# Changing a nanobody at a helical interface

The surface this nanobody covers is largely helical, a mix of hydrophobic side chains, glutamines and a few charges. It belongs to the UPF0342 protein PRVXT_000759 from Proteinivoraceae. Nothing here is measured: the structures and all effects on binding are computed predictions.

Target: MNVYDYAHKLVKAFKESDDYQQYKEVSEKIKSDSSSVKMLKDFRKKNFELQKLQMQGKEPSQEQMEQIQKLFETISLNKDIETFLMLEQRIGQTMSDIQKIIGDGIKLEFNPLEEEDASSQ

Starting nanobody: QVQLVESGGGSVQAGGSLRLSCAASGKHTSDYNFGWFRQAPGKEREGVAALNRILGLTYYADSVKGRFTVSLDNAKNTVYLQMNSLKPEDTALYYCAAGHLLKGKLFSTSGAEYWGQGTQVTVSA

The two are predicted to dock like this:
């Protein structure tokens, strides 16, 4: 079995996980409810604007930070959105863990832009 | 079911720097936001810095803005607090705290479910 066969098996295992299955299920519930879609879109647009400011080294105002926090609390009262956000975070962590396993196990000396640590030197 | 272990505290002269670390372990650490609190002698425990993973935003108390930076290394499950331009007023016991991702207020002690044991930071004039 070659490396590409194992990569497909990894994808299959990921898709069979409880977190992924629940994520798909709740995503369909949100898609079918225009009010939930609108709430999630409004939240993400405002959240992205503030993330962009911090990435540019600018600090959002205290009012902006309070507004996004209040919006976050409000949308999380919707149980489907709450479940979606939790599962998205868990899936993201699983992806990060997989990337670490691969990166730690397969060290390529041709990556000069890799952050300095003892193992990469 | 989350355990938090702080390290990196110590003594430093005013204007110096310290970097605190908080190693998180246990079940479903990805379900939690992390923050730093501090308690000076005779004072209430107060929020210092926090990172909201859903929002992807960092929050700071006014007294530390521009001097402290909170960050998270997901691969190590470790939260850092870089403290620069330290002042004697920063002298305190510093705690790492974890609160549920969608619940609790970031700077409120009532929003924290798990606490570390604390690491002492002492800043001499």

Numbering runs sequentially along each chain, not by an antibody scheme. At the start, the binder's CDR2 lays I54, L55 and L57 against a target patch that includes F43, L50, M65, F72 and L85. In CDR1, D31 pairs with the target's R90, while in CDR3, L101 and L102 rest on its Q89, F72, E82 and M86. Each step changes the running best, initially the starting design.

## Step 1: D31S+N52D+L57M+Y59L

With D31S+N52D+L57M+Y59L, predicted binding is far worse than that of the running best. Beforehand, D31 pairs with the target's R90, and L57 and Y59 share its M65. Serine cannot keep that salt bridge, but the variant has no reliable pose, so the cause stays open.

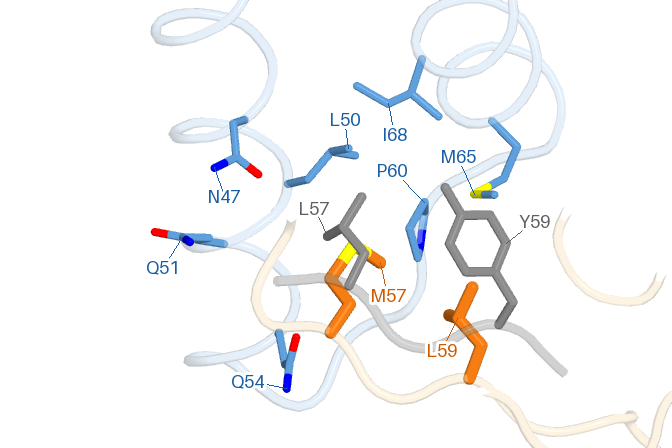
L57M and Y59L near the target's L50, Q54 and M65, with old side chains gray, new ones orange and target residues blue. Dashes in these pictures mark polar contacts in a single prediction; the description keeps to bonds found in a majority of the models.

## Step 2: S30L+L55R+Y59F

Carrying S30L+L55R+Y59F, the binder is predicted to be severely impaired. L55 originally sits against the target's F43 and F72, its backbone hydrogen-bonded to N47 and Q51. A charge may be costly in that hydrophobic spot, though no dependable pose emerges to show it.

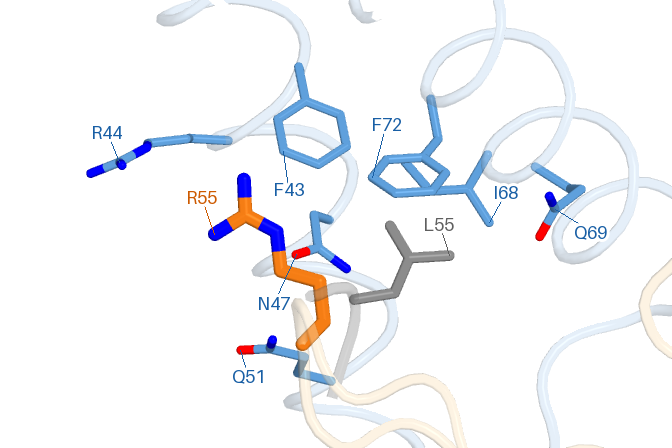
L55R near the target's F43 and F72, with the variant laid onto the earlier pose.

## Step 3: G56E+L57F+T58S+Y59R

Modelled binding after G56E+L57F+T58S+Y59R is worse than that of the running best. In CDR2, F57 keeps the target's Q54 and M65 and reaches P60, but gives up L50 and Q51. S58 loses the backbone hydrogen bond to Q54, and R59 only grazes M65. The loop seems to fit less snugly.

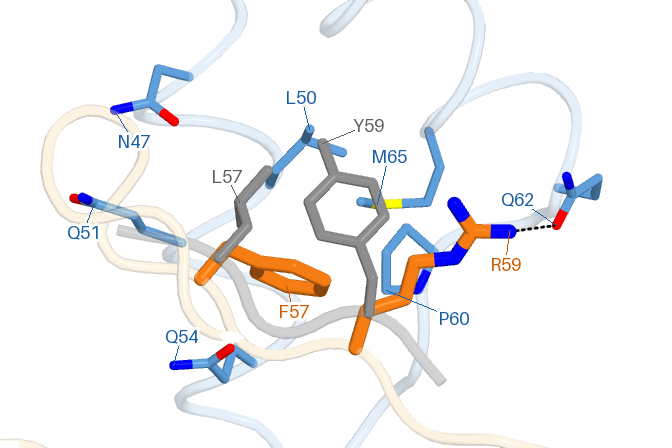
L57F and Y59R beside the target's L50, Q54, P60 and M65.

## Step 4: S30P+L55R+G56A+L57I

The set S30P+L55R+G56A+L57I is predicted to underperform the running best by a wide margin. Both CDR2 leucines leave the hydrophobic patch, and proline restricts the CDR1 backbone. With no trustworthy pose, these effects cannot be separated.

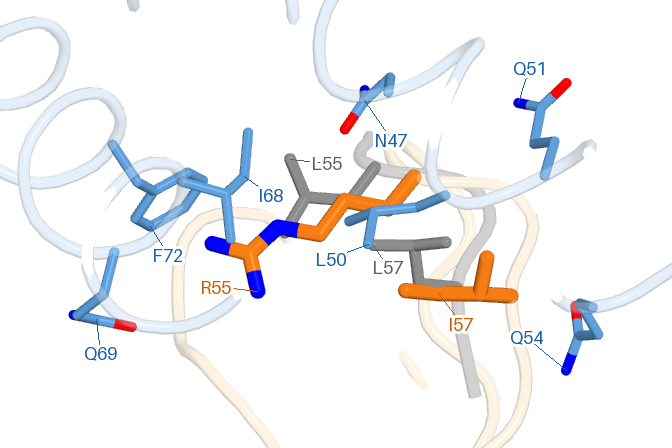
L55R and L57I near the target's L50, Q51 and F72.

## Step 5: I54T+L57S+L101N

Here I54T+L57S+L101N is examined, and computed binding is greatly diminished. Three hydrophobic side chains turn polar, including I54, which lies on the target's F72 and L85. Less buried hydrophobic surface is a plausible cause, but the variant cannot be placed with confidence.

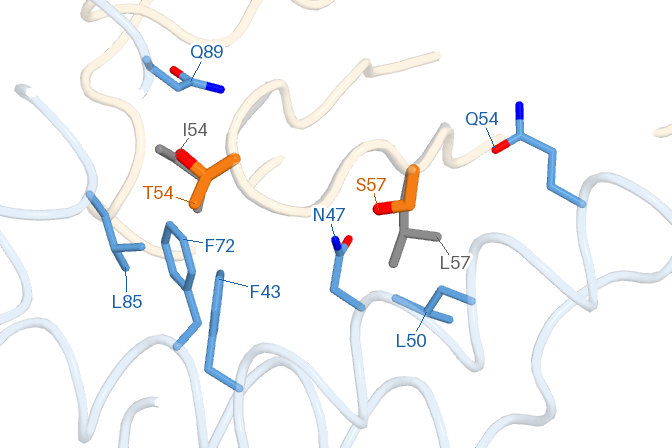
L57S and I54T near the target's L50, F72 and L85.

## Step 6: S30R+L55I+L57V+L102F

Judged against the running best, S30R+L55I+L57V+L102F confers much weaker predicted binding. R30 gains a salt bridge to the target's D97, yet V57 retains only L50, and the backbone hydrogen bonds from binder positions 55 and 58 to N47 and Q54 disappear. A new charge pair apparently cannot make up for a loosened CDR2.

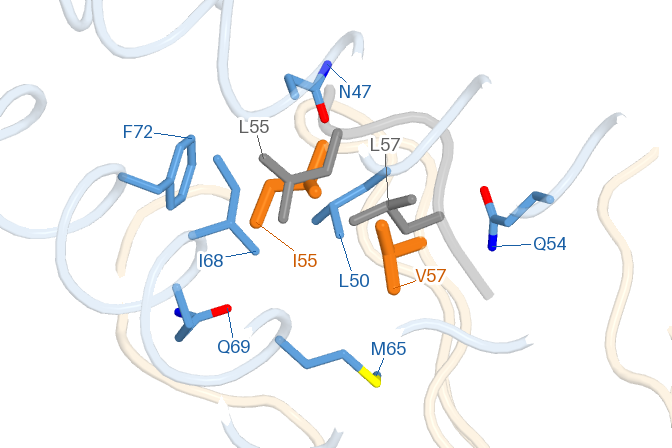
L55I and L57V among the target's N47, L50, I68 and F72.

## Step 7: S30L+D31E+L57I

For S30L+D31E+L57I, the prediction comes out worse than the running best. E31 preserves the salt bridge to the target's R90, and L30 adds packing there. However, I57 no longer reaches the target's L50, and the binder's R53 loses its hydrogen bond to Q93. Side-chain shape may matter even between isomers.

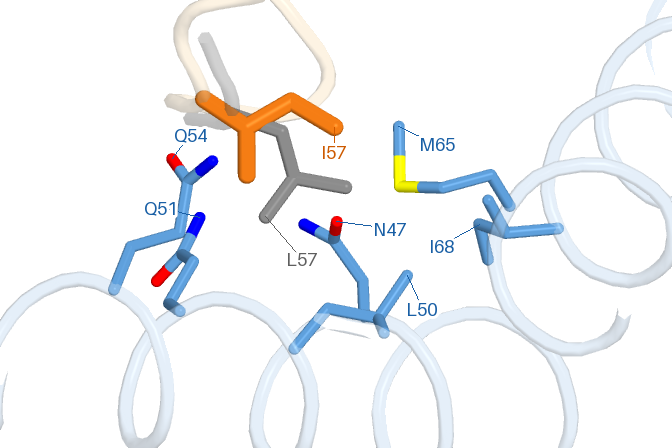
L57I beside the target's L50, Q51, Q54 and M65.

## Step 8: S30Q+L57E+L102I

Bearing S30Q+L57E+L102I, the binder is expected to bind far more weakly. E57 keeps only the target's Q54, and the binder's L55 loses both backbone hydrogen bonds. In CDR3, I102 trades the target's F72 for S76 and L85. A carboxylate probably suits the space between L50 and M65 poorly.

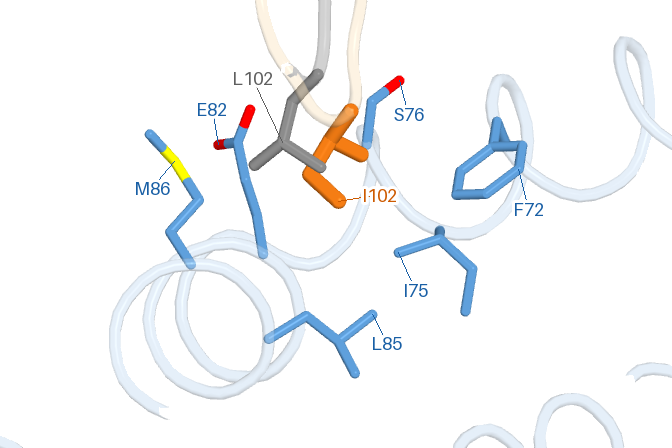
L102I near the target's F72, S76, E82, L85 and M86.

## Step 9: S30D+R53S+G56S

After S30D+R53S+G56S, predicted binding falls below that of the running best. D30 only brushes the target's R90, forming no salt bridge, and S53 swaps a hydrogen bond to Q93 for packing on Q89. The unchanged binder residues L57, A75 and L101 also lose contacts, suggesting that the effects spread.

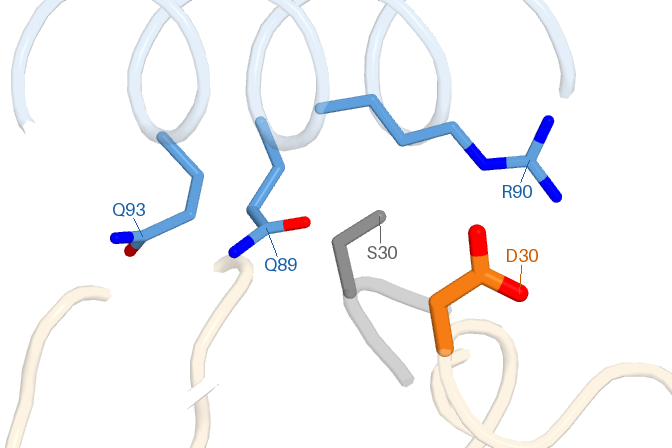
S30D near the target's Q89, R90 and Q93.

## Step 10: L101A+L102R

The pair L101A+L102R is predicted to outperform the running best, and it is carried forward. In CDR3, A101 contacts the target's M86 instead of Q89. R102 leaves F72 and M86 but stays against E82, whose charge complements it. The binder's R53 and I54 pick up Q89 and M86, perhaps using the room that alanine frees.

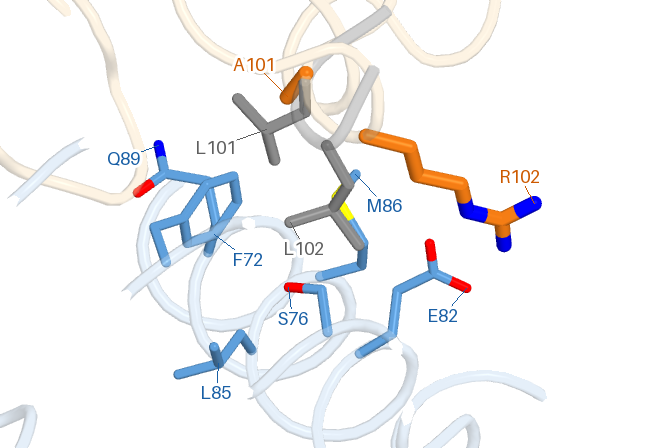
L102R and L101A near the target's E82, M86 and Q89.

## Step 11: S30N+D31P+T58K

Next comes S30N+D31P+T58K, which sharply reduces modelled binding. P31 loses the target's M86 and R90, and K58 loses the hydrogen bonds to Q54. The pose shifts, the binder's L55 gives up its backbone hydrogen bonds, and R102 approaches the target's like-charged K79. Releasing anchors in two loops probably lets the binder slide.

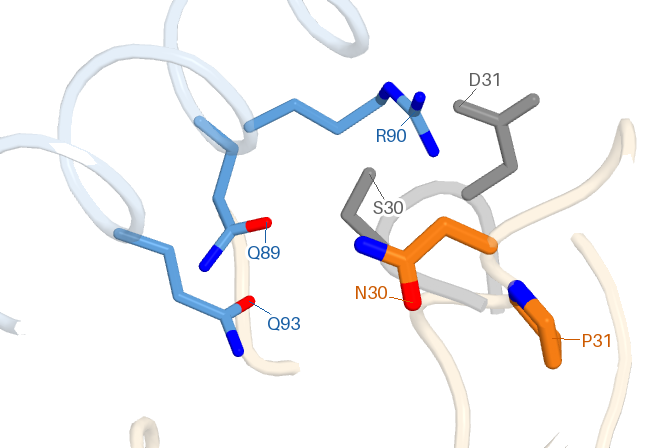
S30N and D31P near the target's Q89, R90 and Q93, with the old binder laid onto the new pose.

## Step 12: D31G+R53S+Y59F+A101S

Relative to the running best, D31G+R53S+Y59F+A101S gives weaker predicted binding. F59 keeps the target's M65 and adds Q69. But G31 forfeits the R90 salt bridge, positions 31 and 101 both let go of M86, and S53 scarcely reaches Q89. Those losses likely outweigh the gain.

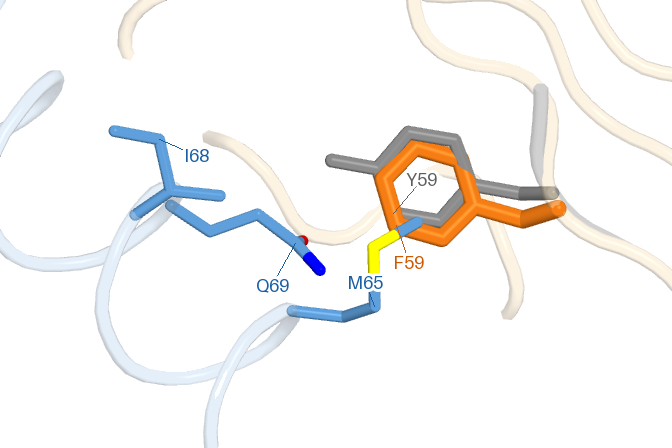
Y59F beside the target's M65, I68 and Q69.

## Step 13: D31G+L55I+L57Y+G104D

With D31G+L55I+L57Y+G104D, the binder is heavily impaired in the prediction. The set removes the charge facing the target's R90 and reshapes both well-packed CDR2 leucines. No convincing pose results, so no single change can be blamed.

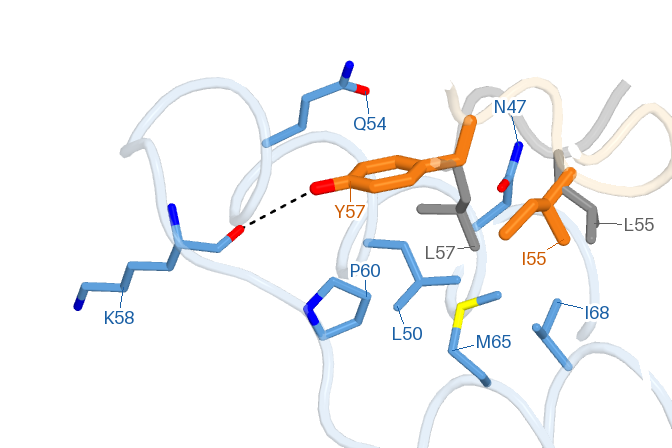
L55I and L57Y near the target's N47, L50, Q54 and M65.

## Step 14: H28Y+N52H+R53Q+G104T

Computed binding after H28Y+N52H+R53Q+G104T is better than that of the running best, and all four changes stay. Three marginal positions now make real contact: Y28 with the target's R90, H52 with F72 and T104 with E73. Q53 hydrogen-bonds to Q89. Filling gaps around the existing core plausibly helps, though the credit cannot be divided.

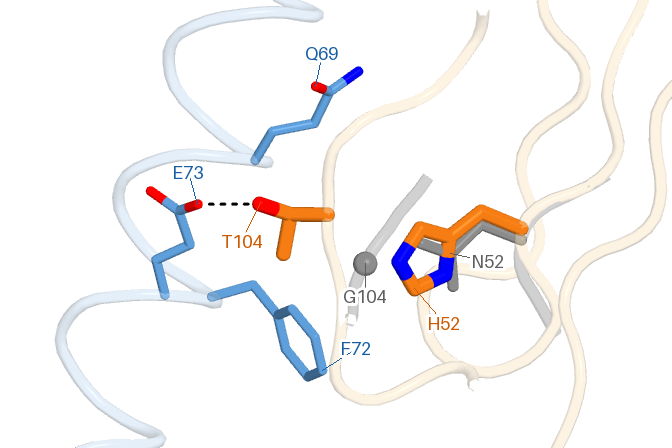
G104T and N52H beside the target's Q69, F72 and E73.

## Step 15: S30A+A112Y+E113D

The set S30A+A112Y+E113D is predicted to outperform the running best, and it is kept. In CDR1, A30 adds packing on the target's Q89 and a backbone hydrogen bond to Q93. The binder's T29 also bonds to Q93, and T104 to Q69, while N74 loses Q93. Positions 112 and 113 have no lasting target contact before or after, so contacts cannot explain any part they play.

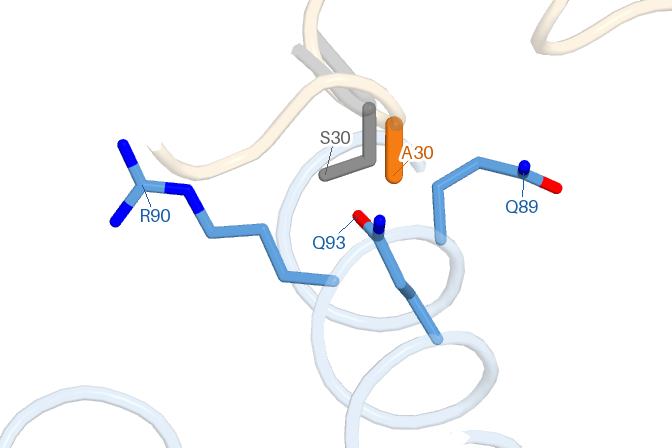
S30A beside the target's Q89, R90 and Q93.

## The resulting design

The overall best combines steps 10, 14 and 15. It has a confidently modelled interface and is predicted to bind far better than the start.

Final nanobody: QVQLVESGGGSVQAGGSLRLSCAASGKYTADYNFGWFRQAPGKEREGVAALHQILGLTYYADSVKGRFTVSLDNAKNTVYLQMNSLKPEDTALYYCAAGHARKTKLFSTSGYDYWGQGTQVTVSA

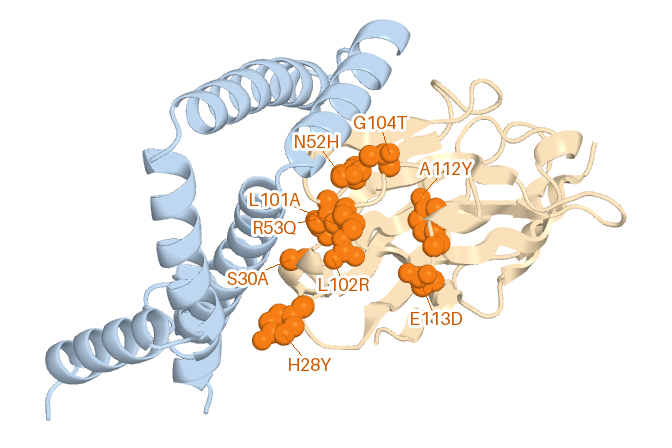
The final complex, with the target pale blue, the binder pale orange and side chains that differ from the start as orange spheres.

## What this target wants

The predictions favor a hydrophobic CDR2 core: I54 on the target's F72, L85 and M86, L55 on F43, I68 and F72, and L57 between L50 and M65. Hydrogen bonds from the binder's L55 backbone and T58 to the target's N47, Q51 and Q54 hold this loop, with Y59 alongside on M65.

Around the core, they favor complementary charges, with the binder's D31 facing R90 and R102 forming a salt bridge to E82. They also favor small side chains at binder positions 30 and 101, rings at 28 and 52, and neutral hydrogen-bonding groups at 53 and 104.

Avoid replacing L55 or L57, even conservatively, and avoid stripping the charge from D31 or disturbing T58. Every variant that does so is predicted to bind worse, although each carries other changes too.